Swapping side chains on a minibinder for RecX

The target is regulatory protein RecX from Bacteroidota: MKTERAYSIEEAKRKLEGYCAYQDRCHKEVVAKLREMRMIPEAIDQIVVHLIQENFLNEERFAQSFARGKFSIKKWGRNRIVSELKQRNISKYNIATALKEIDPEDYLKTLDALAEKRLAQITERNPQKRKKKLADYLLYRGWESHLVYEKLKELVP

The starting binder is: MVEEYIEIFEEALENEDLLNEAEDEAEDLVYELKDEAEDEDPEILAKLVDVLNSEDSIEKFVELMKDHPDEIERLLEKLQ

Co-folded model of the target and the binder:
């Protein structure tokens, strides 16, 4: 963008409609985008209300899409999905709804596959160091510690 | 290889539609570099851990690559 003039409220509405239509956005992202565009707080409130009323902005839908995508594509565990949604100021109720998008059987199967794949990539030969590398990786991706340590006992006895 | 990653991540910083995927890709790469650095380079290890704990991780990773290109290149080559 090469223009230096401020956005009108109507220009900002159209831009944010496109921003939200490209992918689901949370309230925090929308406000941050509008601040980057140098909109004043009253204008931001008006635009956010518009986006909500026209269903461009829906935090339940955002949370559900986020959980599905991060689990299915990036193989994140629930702890990390929850942490990332909390950082985006998503309510505990919308977080709970989002976690229901993850099938419990698929969750455990994904952990199994991820752990086995990661273990095959670890070149370390010392069993205790291999356990630590695998545990640190799975915990960092947000898998629950009780699941991680049970998997370690199965794969690195 | 370092120069290519710098270009990729700088482009993502300028294009919000690319930023989410770029953040995930940068995180995966930084984690692999951290894993390689654990027994070899404590100074770079500390910087990689700082990147992983940061909210502006892409910016910090780009700065790290620009400040320590030879060290990062060595780690990247080990991943190949």
């Amino acid at each position: 963008m090469k223009t230096e003039r401020a956005y009108s409220i109507e220009e900002a509405k159209r831009k944010l409609e496109g921003y939200c239509a490209y992918q689901d956005r949370c309230h925090k992202e929308v406000v941050a985008k509008l601040r980057e565009m140098r909109m004043i707080p009253e204008a931001i409130d008006q635009i956010v209300v518009h986006l909500i009323q026209e269903n461009f902005l829906n935090e339940e839908r955002f949370a559900q899409s986020f959980a599905r995508g991060k689990f299915s594509i990036k193989k994140w565990g629930r702890n990390r999905i929850v942490s990332e949604l909390k950082q985006r100021n998503i309510s505990k109720y919308n977080i709970a709804t989002a976690l229901k998008e993850i099938d419990p059987e698929d969750y455990l199967k994904t952990l199994d596959a991820l752990a086995e794949k990661r273990l095959a990539q670890i070149t370390e030969r010392n069993p205790q160091k291999r356990k630590k590398k695998l545990a640190d990786y799975l915990l960092y991706r947000g898998w629950e510690s009780h699941l991680v340590y049970e998997k370690l006992k199965e794969l690195v006895p | 290889m370092v120069e290519e990653y710098i270009e990729i991540f700088e482009e993502a910083l300028e294009n919000e539609d690319l930023l989410n995927e770029a953040e995930d890709e940068a995180e995966d790469l930084v984690y692999e570099l951290k894993d390689e650095a654990e027994d070899e380079d404590p100074e770079i290890l500390a910087k990689l851990v700082d990147v992983l704990n940061s909210e502006d991780s892409i910016e910090k990773f780009v700065e790290l690559m620009k400040d320590h290109p030879d060290e990062i290149e060595r780690l990247l080559e080990k991943l190949q």

All structures and binding outcomes here are computed predictions, not measurements.

Q: Imagine the starting binder with the swaps D17N and D35Q. How would its affinity compare?

A: Predicted affinity is far lower, so the starting design remains the reference. There, binder Asp17 rests against target Tyr22, and binder Asp35 forms salt bridges with target Arg118 and Lys133. Both swaps remove a negative charge, but the variant has no reliable pose to explain the drop.

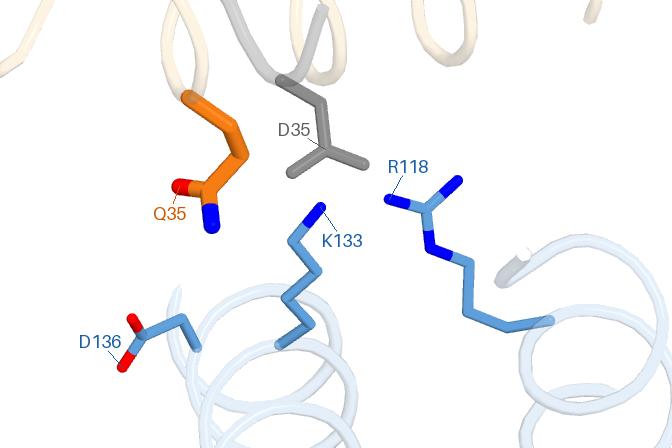
D35Q, with the old side chain gray, the new one orange, and target Arg118, Lys133 and Asp136 blue. In every panel, a dashed line is a polar contact in that particular model; the discussion ignores those that don't recur across predictions.

Q: Does combining D17N, E21S and D35Q sacrifice binding strength?

A: Yes, predicted strength falls, and the reference stays. The additional swap replaces binder Glu21, which has no consistent target partner. The binder's placement is again uncertain, so no single swap can be blamed.

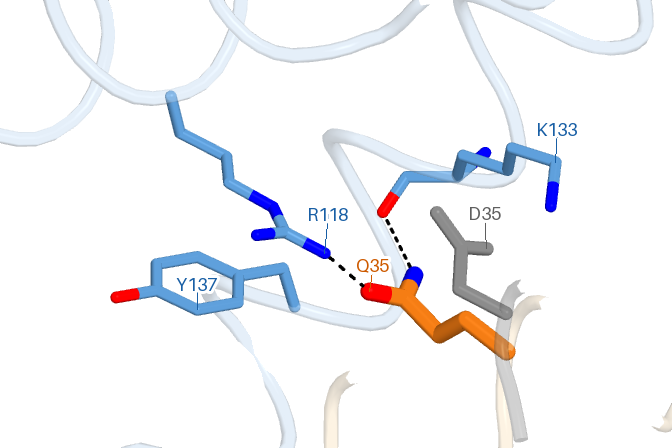
D35Q with target Arg118, Lys133 and Tyr137.

Q: Following E16D and E27L, how does the binder compare with the reference?

A: It is predicted to bind far worse and is dropped. Binder Glu16 pairs with target Lys33, while binder Glu27 pairs with target Arg80 and hydrogen-bonds to target Tyr140. Aspartate has less reach and leucine cannot make polar side-chain bonds, which may matter, though no dependable pose emerges.

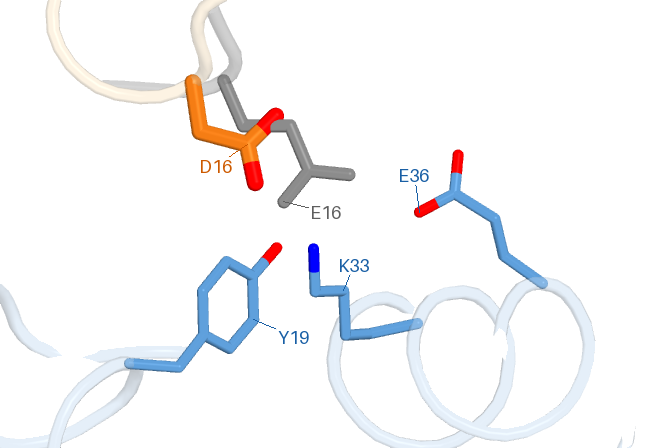
E16D laid onto the reference pose, with target Tyr19, Lys33 and Glu36.

Q: Picture a variant differing only by D28Y and Y31W. How would its affinity compare?

A: Predicted affinity is roughly unchanged, and the reference stands. Binder position 28 trades a salt bridge with target Arg141 for packing against target Arg118, Gln121 and Tyr137. Binder Trp31 lacks tyrosine's hydrogen bonds to the target backbone but lies against target Asp136, Tyr137 and Tyr140. New packing may offset lost bonds, although the pose also changes.

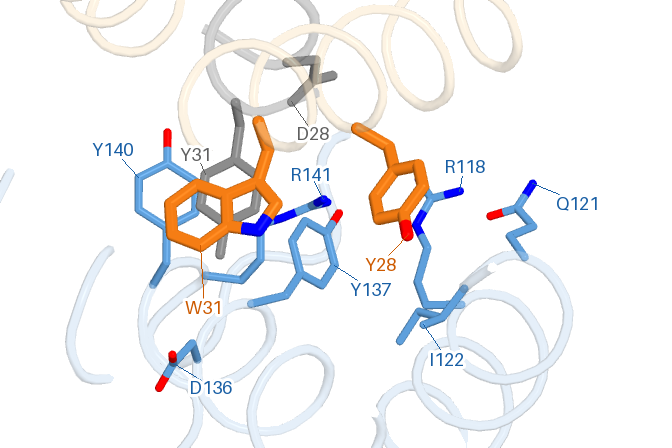
D28Y and Y31W with target Arg118, Gln121, Tyr137, Tyr140 and Arg141.

Q: Do D24Q and E27L sacrifice binding strength?

A: Yes, the predicted loss is large, and neither is kept. Binder Asp24 and Glu27 form salt bridges with target Lys70 and Arg80, respectively. Neutralizing both plausibly weakens attraction to this basic surface, but the variant cannot be placed reliably.

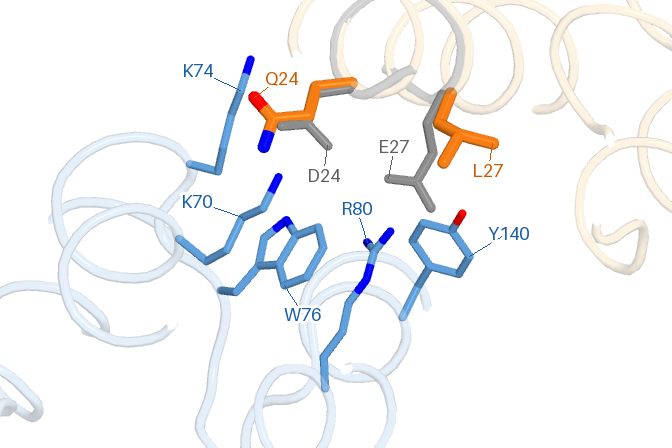
D24Q and E27L laid onto the reference pose, with target Lys70, Lys74, Arg80 and Tyr140.

Q: After E38D and L52R, how does binding compare?

A: Modelled binding is worse, so the reference holds. Binder Glu38 pairs with target Lys133, and binder Leu52, on the third helix, grazes target Tyr140. Shortening the acid or putting a charge in place of leucine could be responsible; the new contacts are too uncertain to say.

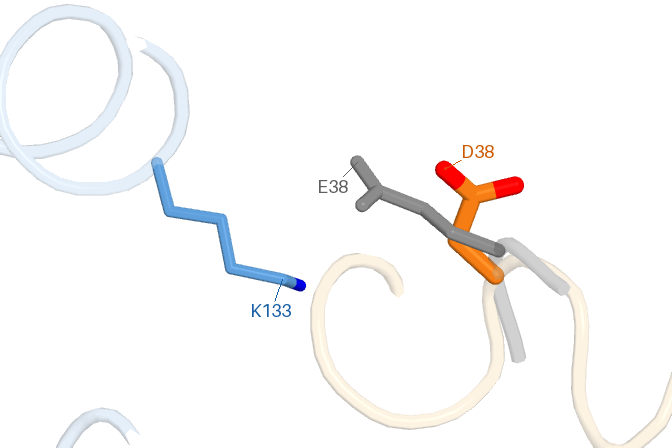
E38D with target Lys133.

Q: Suppose the binder carries D17N and N20E. How would its affinity compare?

A: Predicted affinity is higher, and this becomes the reference. Binder Asn20 only brushes the target, whereas Glu20 hydrogen-bonds to target Gln23 and forms a salt bridge with target Lys70. Binder Asn17 stays against target Tyr22, and binder Glu16 gains contact with target Tyr19. The longer, charged side chain at 20 offers a plausible explanation, though it is not tested alone.

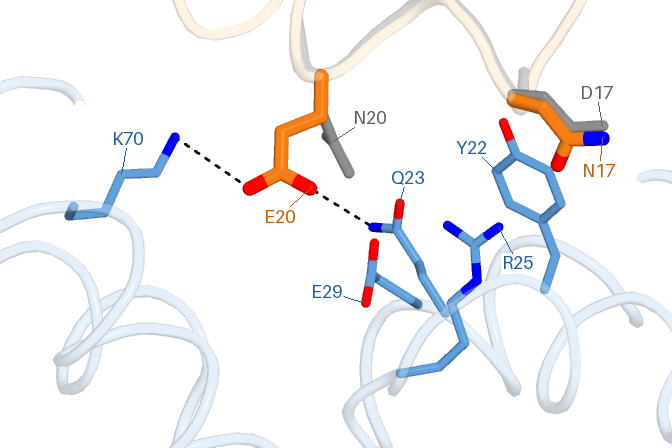
N20E and D17N with target Tyr22, Gln23 and Lys70.

Q: Do E20L and D35N cost binding strength?

A: Yes, predicted strength drops sharply, and both are discarded. Leucine cannot reproduce binder Glu20's bonds to target Gln23 and Lys70, and asparagine lacks the charge that pairs binder Asp35 with target Arg118. Without a trustworthy pose, the cause remains open.

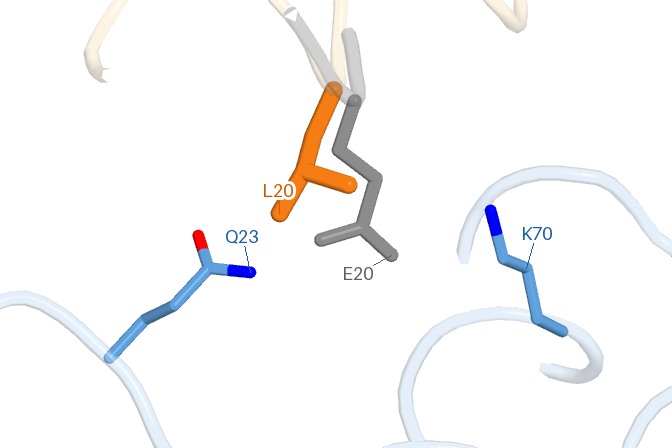
E20L laid onto the reference pose, with target Gln23 and Lys70.

Q: Following Y31F and L52Q, how does the binder compare?

A: It is predicted to bind worse, leaving the reference unchanged. Binder Phe31 keeps a ring against target Tyr137 and Tyr140 but loses the hydrogen bond to Tyr137's backbone. Binder Gln52 gives up leucine's faint contact with target Tyr140. Other contacts come and go, leaving no clear cause.

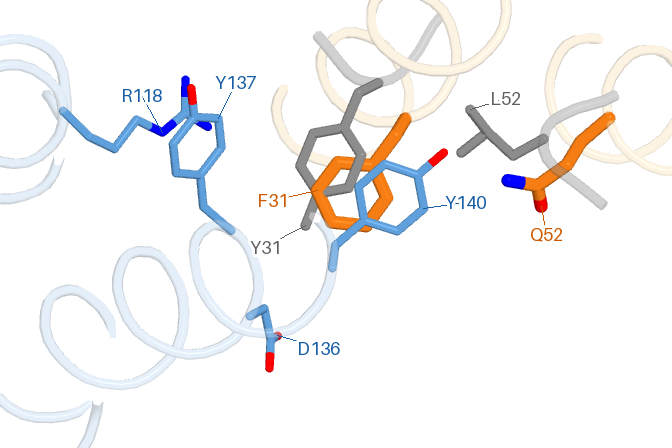
Y31F and L52Q with target Asp136, Tyr137 and Tyr140.

Q: Imagine pairing Y31F with D35Q. How would affinity compare?

A: Computed affinity is higher, and both swaps enter the reference. Binder Phe31 sits against target Asp136, Tyr137 and Tyr140. Binder Gln35 replaces the salt bridge to target Arg118 with a hydrogen bond and adds backbone-mediated bonds with target Lys133. Binder Glu20 also gains target Arg88 as a partner. Both swaps appear in earlier losing variants, so their value seems to depend on the surrounding sequence.

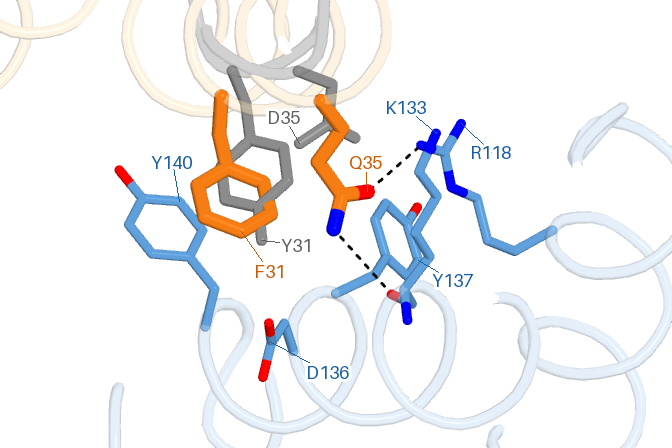
Y31F and D35Q with target Arg118, Lys133, Tyr137 and Tyr140.

Q: Do D24E, F31V and Q35I sacrifice binding strength?

A: Yes, predicted strength falls steeply, and none is kept. Binder Glu24 retains aspartate's contacts with target Lys70 and Trp76, but binder Val31 reaches only target Tyr140. Binder Ile35 touches target Lys133 and Asp136 without glutamine's hydrogen bonds. Losing the ring and those bonds may both contribute.

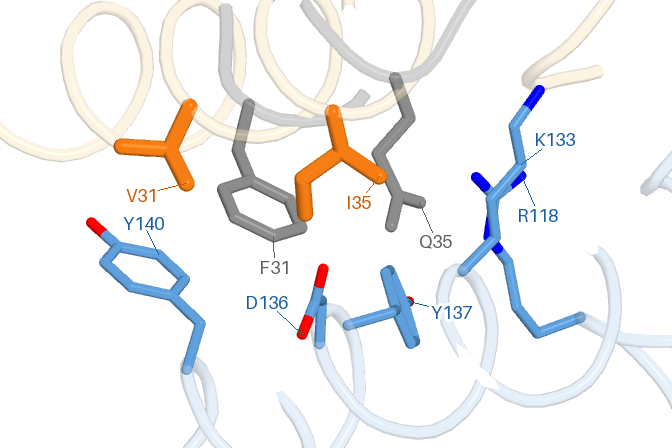
Q35I and F31V with target Arg118, Lys133, Asp136 and Tyr140.

Q: With D24V and L52V, how does binding compare?

A: Modelled binding is far worse, and the reference stays. Binder Val24 still meets target Trp76 but cannot pair with target Lys70, and binder Val52 loses the light touch on target Tyr140. Binder Glu20 also lets go of target Gln23 and Lys70, suggesting that the damage spreads through a shared polar network.

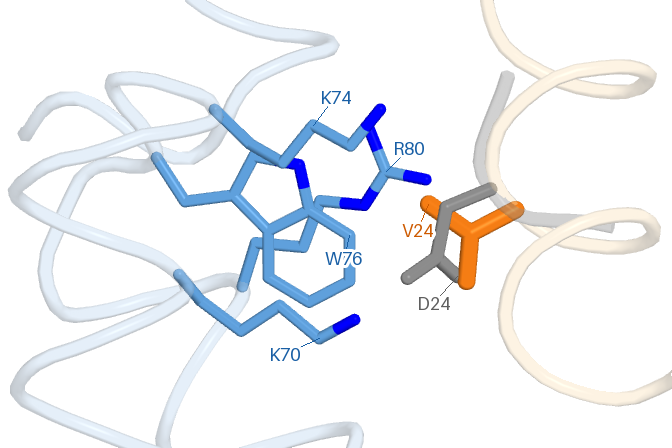
D24V with target Lys70, Lys74, Trp76 and Arg80.

Q: Consider a variant with E27Q and E32L. How would its affinity compare?

A: Predicted affinity is higher, making this the reference. Binder Gln27 holds target Arg80 through a hydrogen bond instead of a salt bridge, and no longer puts a negative charge near target Glu84. Binder Leu32 keeps glutamate's contact with target Tyr137 and adds packing against target Arg118. Less repulsion, more packing or both could explain the gain.

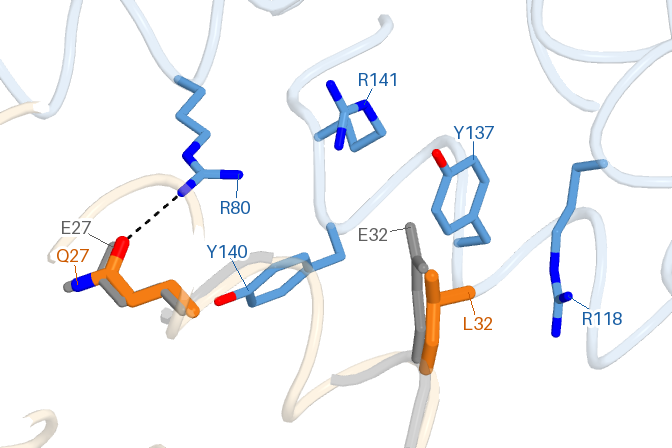
E32L and E27Q with target Arg80, Arg118 and Tyr137.

Q: Do E21S, E55P and E59K cost binding strength?

A: No, predicted strength improves, and all three carry forward. Binder Ser21 exchanges a salt bridge with target Lys74 for hydrogen bonds from its side chain and backbone. Binder positions 55, in a loop, and 59, in the fourth helix, have no lasting target contact before or after. They could still act indirectly, so serine cannot take sole credit.

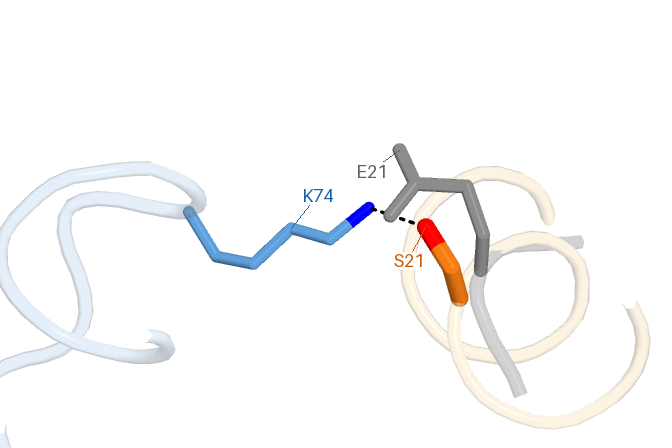
E21S with target Lys74.

Q: Following E20I and D24K, how does the binder compare?

A: It is predicted to bind far worse and is set aside. Binder Glu20 and Asp24 both pair with target Lys70, and Glu20 also engages target Gln23 and Arg88. Removing both acids and adding a positive charge probably suits this basic patch poorly, though no convincing pose is found.

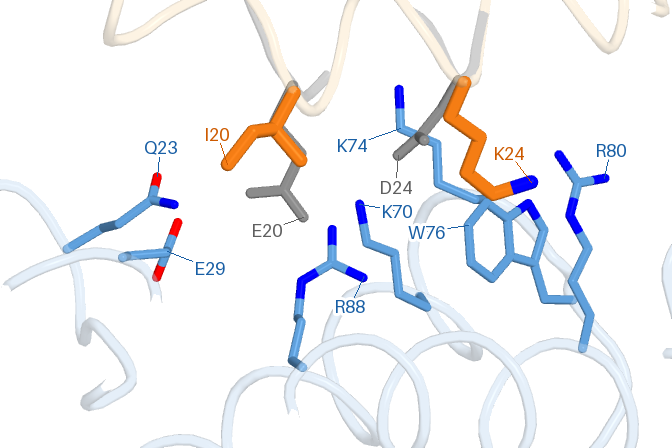
D24K and E20I laid onto the reference pose, with target Gln23, Lys70, Lys74 and Arg88.

Q: Imagine changing the reference only by L32V and V49A. How would affinity compare?

A: Expected affinity is comparable, and the reference is retained. Binder Val32 keeps target Tyr137 but loses target Arg118, suggesting that the latter contact is dispensable. Binder position 49, in the third helix, has no regular target partner with either side chain.

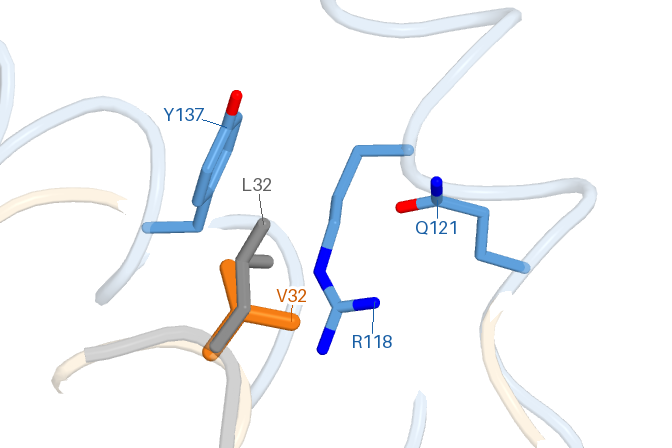
L32V with target Arg118, Gln121 and Tyr137.

The best design carries D17N, N20E, E21S, E27Q, Y31F, E32L, D35Q, E55P and E59K, and is predicted to bind far better than the start, with a confidently modelled interface: MVEEYIEIFEEALENENLLESAEDEAQDLVFLLKQEAEDEDPEILAKLVDVLNSPDSIKKFVELMKDHPDEIERLLEKLQ

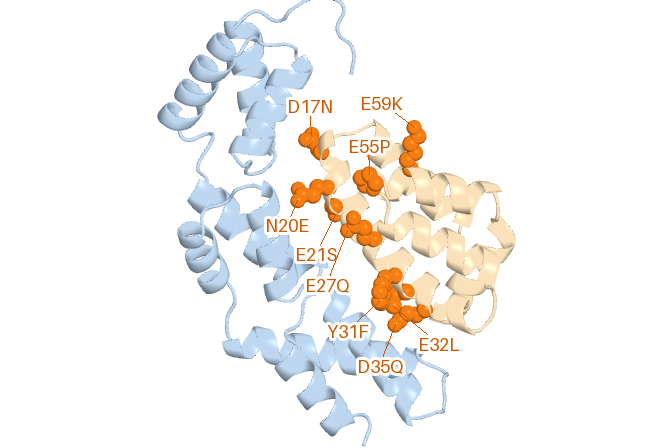
The final complex, with the target pale blue, the binder pale orange and changed side chains as orange spheres.

For this target, the predictions favor an interface carried by the binder's second helix. Acids at binder positions 20 and 24 share target Lys70, while binder Glu16 meets target Lys33 and binder Asp28 meets target Arg80 and Arg141. An aromatic ring at binder position 31 suits target Tyr137 and Tyr140, with leucine or valine alongside at 32. Not every basic target residue calls for an acid: binder Ser21, Gln27 and Gln35 hydrogen-bond to target Lys74, Arg80 and Arg118, respectively.

Because the swaps come in groups, each preference is an inference. On that footing, the predictions favor keeping binder Leu52 and avoiding hydrophobic side chains at 20, 24, 27 and 35, a positive charge at 24, and a small side chain in place of the ring at 31.